# Varying a minibinder against a STAS/SEC14 domain

The surface this binder covers is made of loops, parts of two helices and a few strand residues on its target, a STAS/SEC14 domain-containing protein from Flavobacteriaceae.

Target sequence: MRDKLTFEFGEVSIFENYIIVVMNEGIIVEPKYNDDLIEMRDTYFYDRPFGYISHRKNSYSVDPKIYFETSKIFNLVAFAIVSVNEINIDNSNLEQKFLKQPIKKFTSLPEAVEWIESLV

Starting binder, 87 residues: GKKRIKELQAQLLALAKKLGPPMERGVRLVFKFIEEAPEEVNAELAKALLADQLFGQKFFNPDEQKIFRKMIELVGELGEEVEEENN

The predicted pose of the binder on its target:
């Protein structure tokens, strides 16, 4: 881990080629937080490719408009979602409609890291 | 029609309340998106928007999972109804 940042929305752990994001309990994830993500990108990655791992440890709500804004980050190359919720819903096509980048869901953080590192 | 859309929304909110405040807020955010961009909406998109709220939740027990699966069915119906109103 190269660095760890704390924002209003949660914590971001910075690695060489990816970030791990943990949202705070009870937050509403909103498009305005993309400004923080862009500033982080400019500081740690510049134009280098990097992956985004959403480690969903807490309960929070998501404004769907976030996906339109996050997909516009040109050097963000993949999303992984890590959640203990294993409900078998066919999600492979669903979030992909908003995102230009590949997205994949995992129940294991090490597996998500392995997948992300294969793409960067 | 508009009457069925309201009935589906009421059923979804009743179920969401059983799953807790973050899910209820999530469902209300999905409704707001549908109202603001109805031309984007179909059954698959509505299900995707709701499914993403699941992955922002801690663990659901089997009873809660059953409630959420019913919510996915209902939000798909909502998406179809909205799509038909726009076509």
């Amino acid at each position: 881990m190269r660095d760890k940042l704390t924002f209003e929305f949660g914590e971001v752990s910075i690695f060489e080629n990816y970030i791990i994001v943990v949202m705070n309990e009870g937050i509403i994830v909103e498009p305005k937080y993309n400004d923080d993500l862009i500033e982080m990108r400019d500081t740690y990655f510049y134009d280098r490719p990097f992956g985004y791992i959403s480690h969903r440890k807490n309960s929070y709500s998501v404004d769907p408009k976030i996906y339109f804004e996050t997909s516009k980050i040109f050097n963000l190359v993949a999303f992984a979602i890590v959640s203990v919720n294993e409900i078998n819903i066919d999600n492979s096509n669903l979030e992909q409609k908003f995102l230009k980048q590949p997205i994949k869901k995992f129940t294991s953080l090490p597996e998500a890291v392995e997948w992300i590192e294969s793409l960067v | 029609g508009k009457k069925r859309i309201k009935e589906l929304q009421a059923q979804l909110l009743a179920l969401a309340k059983k799953l807790g405040p973050p899910m209820e807020r999530g469902v209300r955010l999905v409704f707001k998106f549908i109202e603001e961009a109805p031309e984007e909406v179909n059954a698959e998109l509505a299900k995707a928007l709701l499914a993403d709220q699941l992955f922002g939740q801690k663990f659901f027990n089997p009873d809660e999972q059953k409630i959420f699966r019913k919510m996915i069915e209902l939000v798909g119906e909502l998406g179809e109804e909205v799509e038909e109103e726009n076509n």

All structures and binding effects here are computed, so experiments might show otherwise. Every change is made in the binder and compared with the current lead, initially the starting design.

## Design 1: position 55

Phe55 rests against target Arg56 and Lys105. How does tryptophan in place of Phe55 stack up against the current lead?

Result: Behind it in predicted binding. Tryptophan adds contact with target Ile81, but losses elsewhere include binder Asp52's salt bridge to target Arg56. The larger ring may unsettle its neighbours.

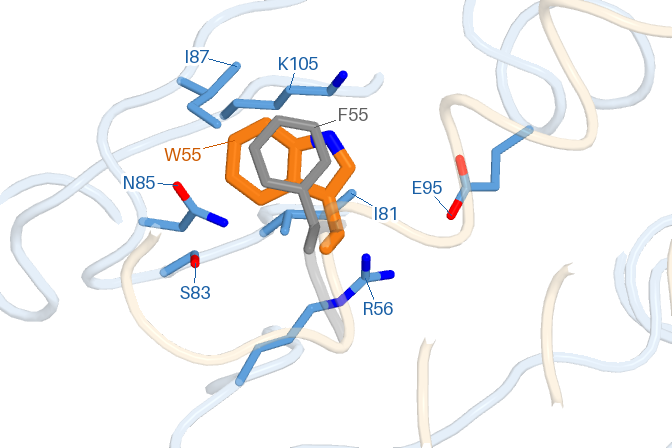
Tryptophan (orange) in place of Phe55 (gray), with target residues including Arg56, Ile81 and Lys105 in blue. Here and below, any dashes link polar atoms that lie close in one sampled model; the text follows the consensus of the predictions, so the two can differ.

## Design 2: position 45

Leu45 touches target Phe98. Is phenylalanine in place of Leu45 predicted to strengthen or weaken binding?

Result: Neither; predicted binding stays about the same, and leucine remains. The ring also reaches target Asn93 and Lys97, but binder Glu44 loses its salt bridge to that lysine, perhaps cancelling the gain.

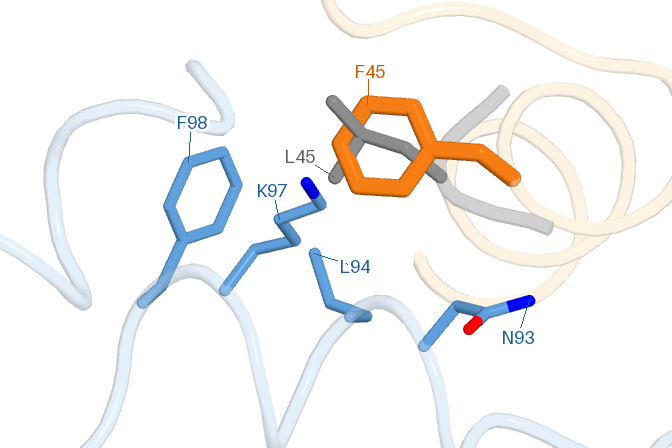
Phenylalanine in place of Leu45, with target Asn93, Lys97 and Phe98.

## Design 3: position 58

Lys58, in a loop, pairs with target Glu25, touches Asn58 and makes backbone hydrogen bonds to Ser59 and Asn85. Does asparagine in place of Lys58 improve recognition of the target?

Result: No; modelled recognition is essentially unaffected, and lysine stays. Asparagine only grazes target Ser59, suggesting that the lysine's contacts contribute little here.

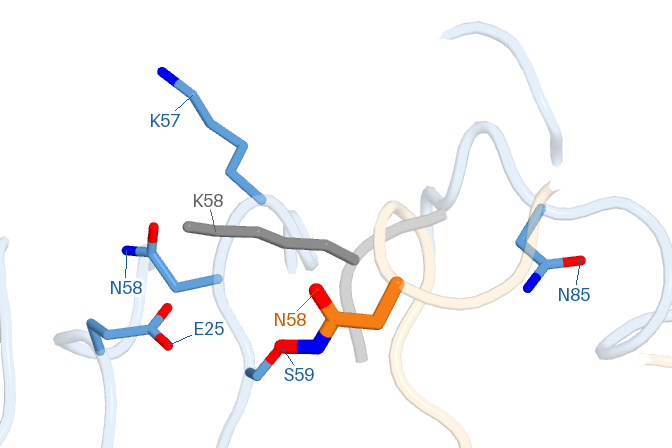
Asparagine in place of Lys58, with target Glu25, Asn58 and Ser59.

## Design 4: position 49

Leu49, in the third helix, lies against target Pro64 and Phe98. How does alanine in place of Leu49 alter binding?

Result: It leaves predicted binding about as is and is not kept. Alanine touches both partners, so a small nonpolar group seems sufficient.

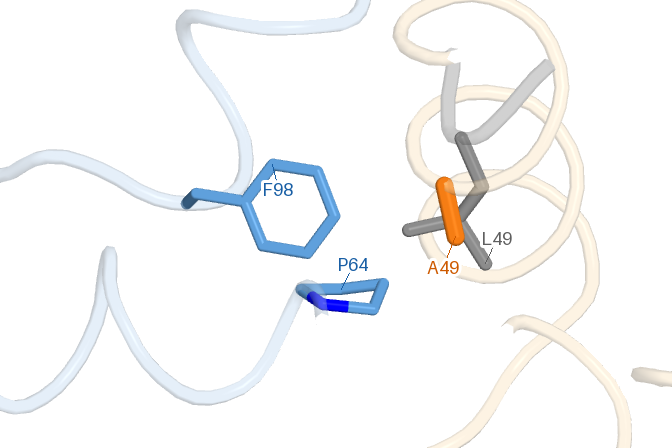
Alanine in place of Leu49, with target Pro64 and Phe98.

## Design 5: position 49

Beside the same target Pro64 and Phe98, is aspartate in place of Leu49 an upgrade or a downgrade?

Result: A predicted downgrade. Aspartate trades target Phe98 for Tyr67. Since alanine is tolerated, the likely cost is burying a charge in a nonpolar patch, rather than losing bulk.

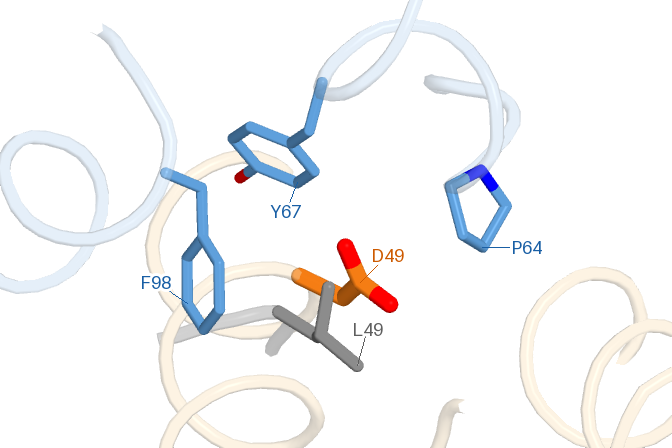
Aspartate in place of Leu49, with target Pro64, Tyr67 and Phe98.

## Design 6: position 52

Asp52 forms a salt bridge with target Arg56 and a hydrogen bond with Tyr67, close to the similarly charged Glu95. How does histidine in place of Asp52 compare with the current lead?

Result: It falls behind in computed binding. Histidine hydrogen-bonds to target Tyr67 and Glu95 but gives up the salt bridge, which probably matters more than relieving the repulsion.

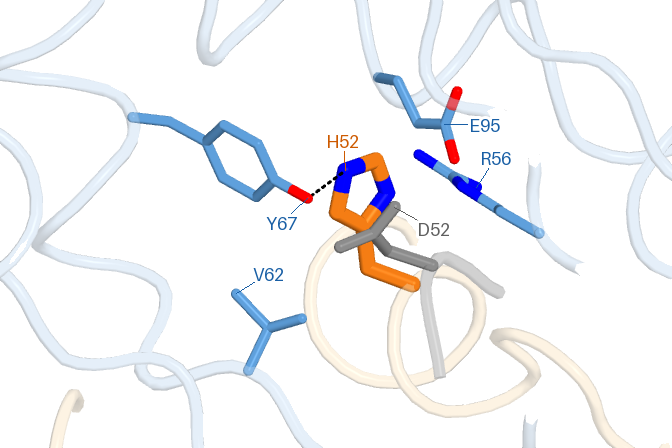
Histidine in place of Asp52, with target Arg56, Tyr67 and Glu95.

## Design 7: position 60

The backbone of loop residue Phe60 hydrogen-bonds to target Asn85. Is tyrosine in place of Phe60 expected to strengthen or weaken binding?

Result: Neither, so the lead stands. Tyrosine just brushes target Asn85, and nearby backbone bonds disappear. These losses do not explain the level prediction.

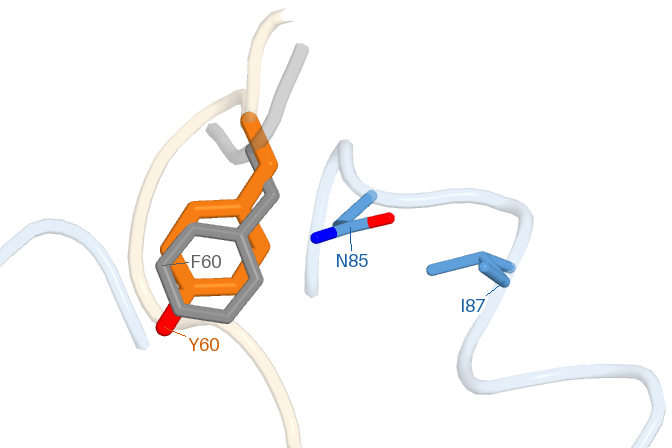
Tyrosine in place of Phe60, with target Asn85 and Ile87.

## Design 8: positions 26 and 54

Gly26 skims target Ser61, while Leu54 contacts target Asn85 and Ile87. Do histidine in place of Gly26 and tryptophan in place of Leu54 improve recognition?

Result: No, predicted recognition is far worse. The binder cannot be placed reliably, so its new contacts are unknown. Either larger side chain might obstruct the fit.

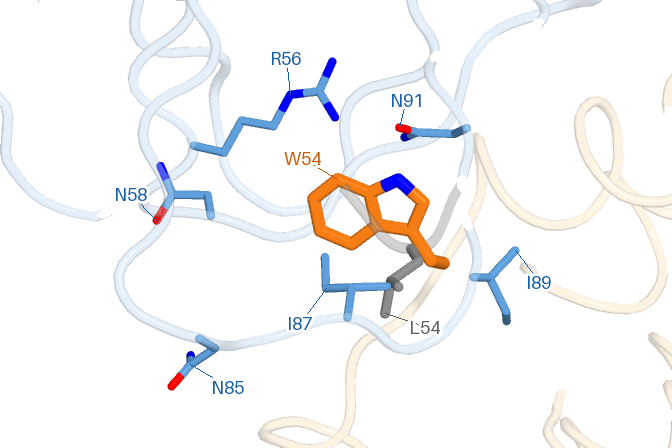
Tryptophan in place of Leu54, with target Asn85, Ile87 and Ile89.

## Design 9: position 68

Phe68, in the fourth helix, leans on target Ile89. What does alanine in place of Phe68 do to binding?

Result: It greatly boosts predicted binding, and this design becomes the lead. Alanine touches target Ile87 instead. The contacts alone do not explain so large a gain, but removing the ring may relieve crowding against this target loop.

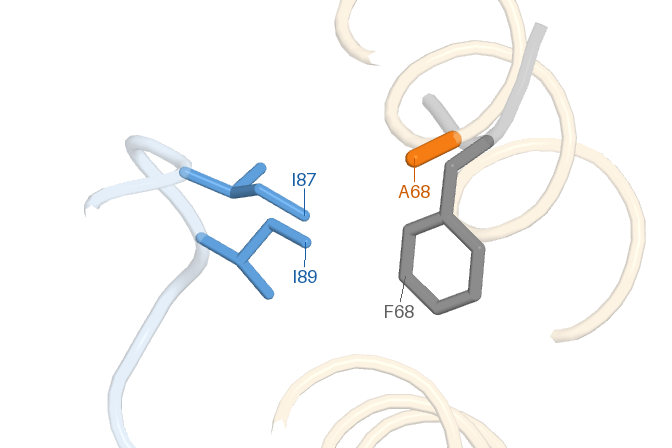
Alanine in place of Phe68, with target Ile87 and Ile89.

## Design 10: positions 25 and 55

Arg25 touches target Ile28, and Phe55 now meets only target Lys105. Together, are threonine in place of Arg25 and tryptophan in place of Phe55 an upgrade or a downgrade?

Result: A predicted upgrade, and both carry forward. Threonine contacts target Ile28 and Ser61. Tryptophan nestles among target Ile81, Ser83, Ile87, Asn91 and Lys105, with hydrogen bonds to Ser83 and the Ile87 backbone. It hurt in design 1, so binder Ala68 or Thr25 may help it fit, though neither new change can be credited alone.

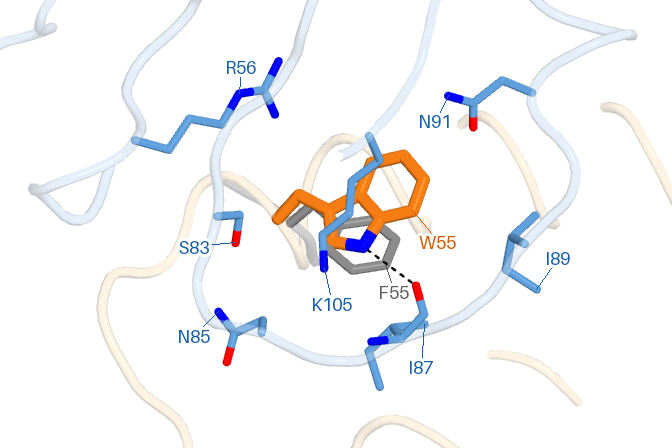
Tryptophan in place of Phe55, with target Ser83, Ile87, Asn91 and Lys105.

## Design 11: position 68

Ala68 touches target Ile87. Where does leucine in place of Ala68 stand against the current lead?

Result: Far behind in predicted binding. Leucine meets the same isoleucine, while binder Phe60 loses its bond to target Asn85. With both leucine and phenylalanine trailing alanine, space here appears tight.

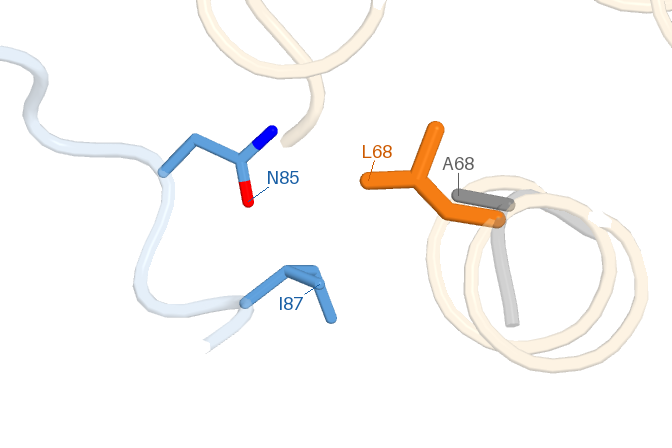
Leucine in place of Ala68, with target Asn85 and Ile87.

## Design 12: positions 25 and 56

Thr25 contacts target Ile28 and Ser61, and Gly56 bonds backbone to backbone with target Tyr60. Should tryptophan in place of Thr25 and tyrosine in place of Gly56 strengthen or weaken binding?

Result: They are predicted to weaken it sharply. Tryptophan keeps only target Ile28. Tyrosine hydrogen-bonds to target Tyr67 and Glu95 but loses the backbone link. Bulk at either position may push the chains out of alignment.

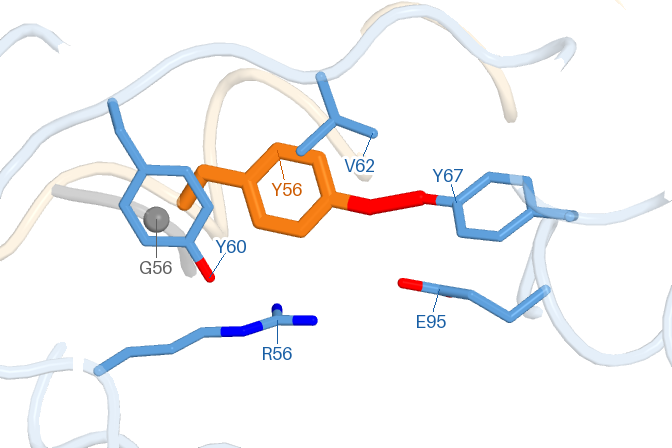
Tyrosine in place of Gly56, with target Tyr60, Tyr67 and Glu95.

## Design 13: positions 22 and 65

Pro22 sits on target Ser59 and Tyr60 and bonds to Ser61; Gln65 scarcely reaches target Ile87. Do isoleucine in place of Pro22 and lysine in place of Gln65 improve recognition?

Result: No, modelled recognition worsens. Isoleucine keeps proline's contacts and adds target Gly26, while lysine pairs with target Glu86. Losses elsewhere, at target Phe98 and Asn85, may outweigh these gains; either change could be responsible.

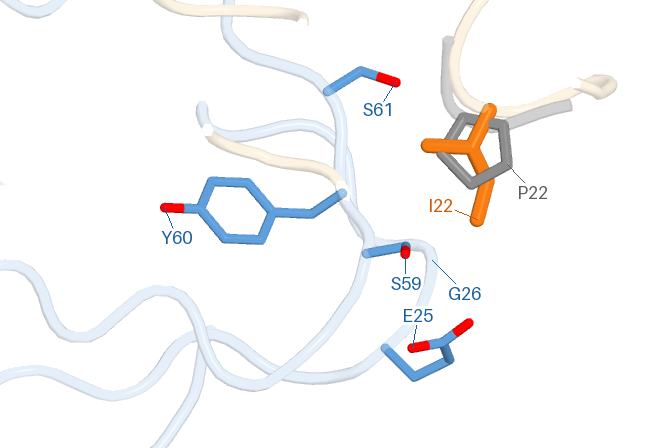
Isoleucine in place of Pro22, with target Gly26, Ser59 and Tyr60.

## Design 14: positions 44 and 58

Glu44 grazes target Asn93, and Lys58 pairs with target Glu25. How do arginine in place of Glu44 and glutamine in place of Lys58 affect binding?

Result: They erode predicted binding. Arginine pairs with target Asp90 and bonds to Ser92; glutamine loses the salt bridge and touches target Lys57. Design 3 tolerates losing the lysine, casting some suspicion on arginine, but its background and replacement differ.

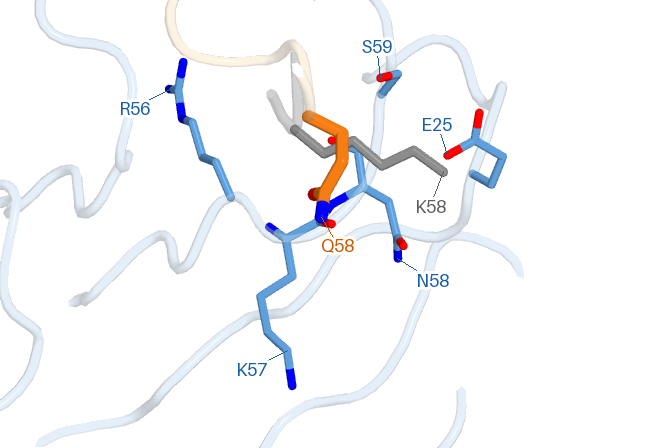
Glutamine in place of Lys58, with target Glu25, Lys57 and Ser59.

## Design 15: position 56

Gly56 shares a backbone hydrogen bond with target Tyr60. Is alanine in place of Gly56 an upgrade or a downgrade?

Result: A predicted upgrade, and the new lead. Alanine preserves the bond and adds packing against that tyrosine. Its methyl group may also steady the binder's helix.

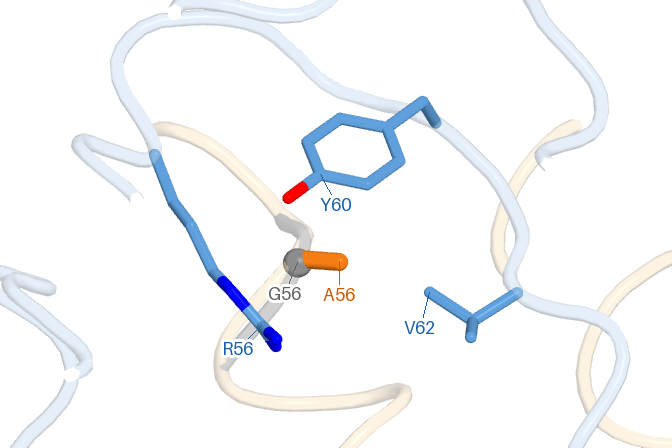
Alanine in place of Gly56, with target Arg56, Tyr60 and Val62.

## Design 16: positions 49 and 72

Leu49 contacts target Pro64 and Phe98, while Ile72 contacts target Ile87 and Ile89. How do lysine in place of Leu49 and valine in place of Ile72 fare against the current lead?

Result: They trail it in predicted binding. Lysine bonds to the backbone of target Pro64 but leaves Phe98, valine loses target Ile87, and binder Asp52 loses its salt bridge. Charge at position 49 may again be costly, although valine could contribute.

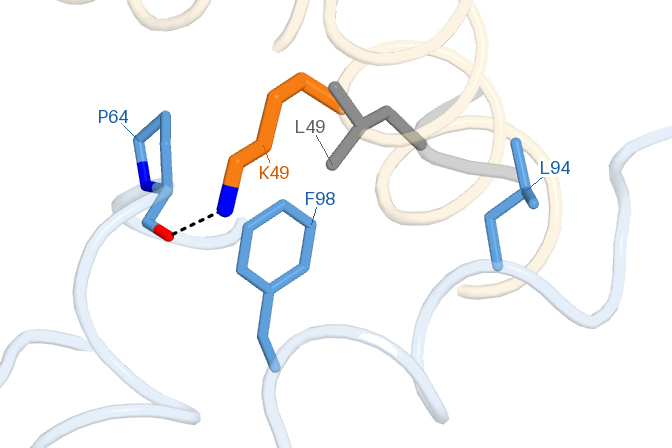
Lysine in place of Leu49, with target Pro64, Leu94 and Phe98.

## What the target favors

Design 15 is the best overall, predicted to bind far better than the start. It carries Thr25, Trp55, Ala56 and Ala68.

Final sequence: GKKRIKELQAQLLALAKKLGPPMETGVRLVFKFIEEAPEEVNAELAKALLADQLWAQKFFNPDEQKIARKMIELVGELGEEVEEENN

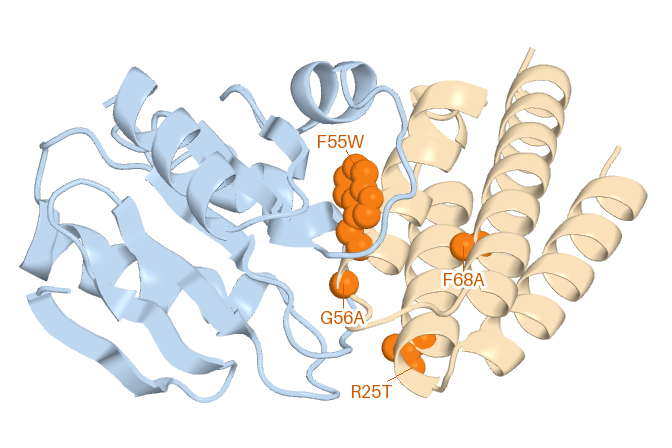
The final complex, with the target pale blue, the binder pale orange and side chains that differ from the start as orange spheres.

The predictions favor an interface centred on the binder's third helix: an uncharged, nonpolar residue at 49 against target Pro64 and Phe98, aspartate at 52 for target Arg56 and Tyr67, and alanine at 56 against target Tyr60. A small side chain at 68 brings the clearest gain. With it present, tryptophan at 55 and threonine at 25 are favored as a pair. Positions 45, 58 and 60 tolerate the single changes tried.

The predictions argue against bulk at 68, charge at 49 and histidine at 52, and against paired large aromatics at 26 and 54 or at 25 and 56. On this surface, an uncrowded fit appears to matter more than added salt bridges.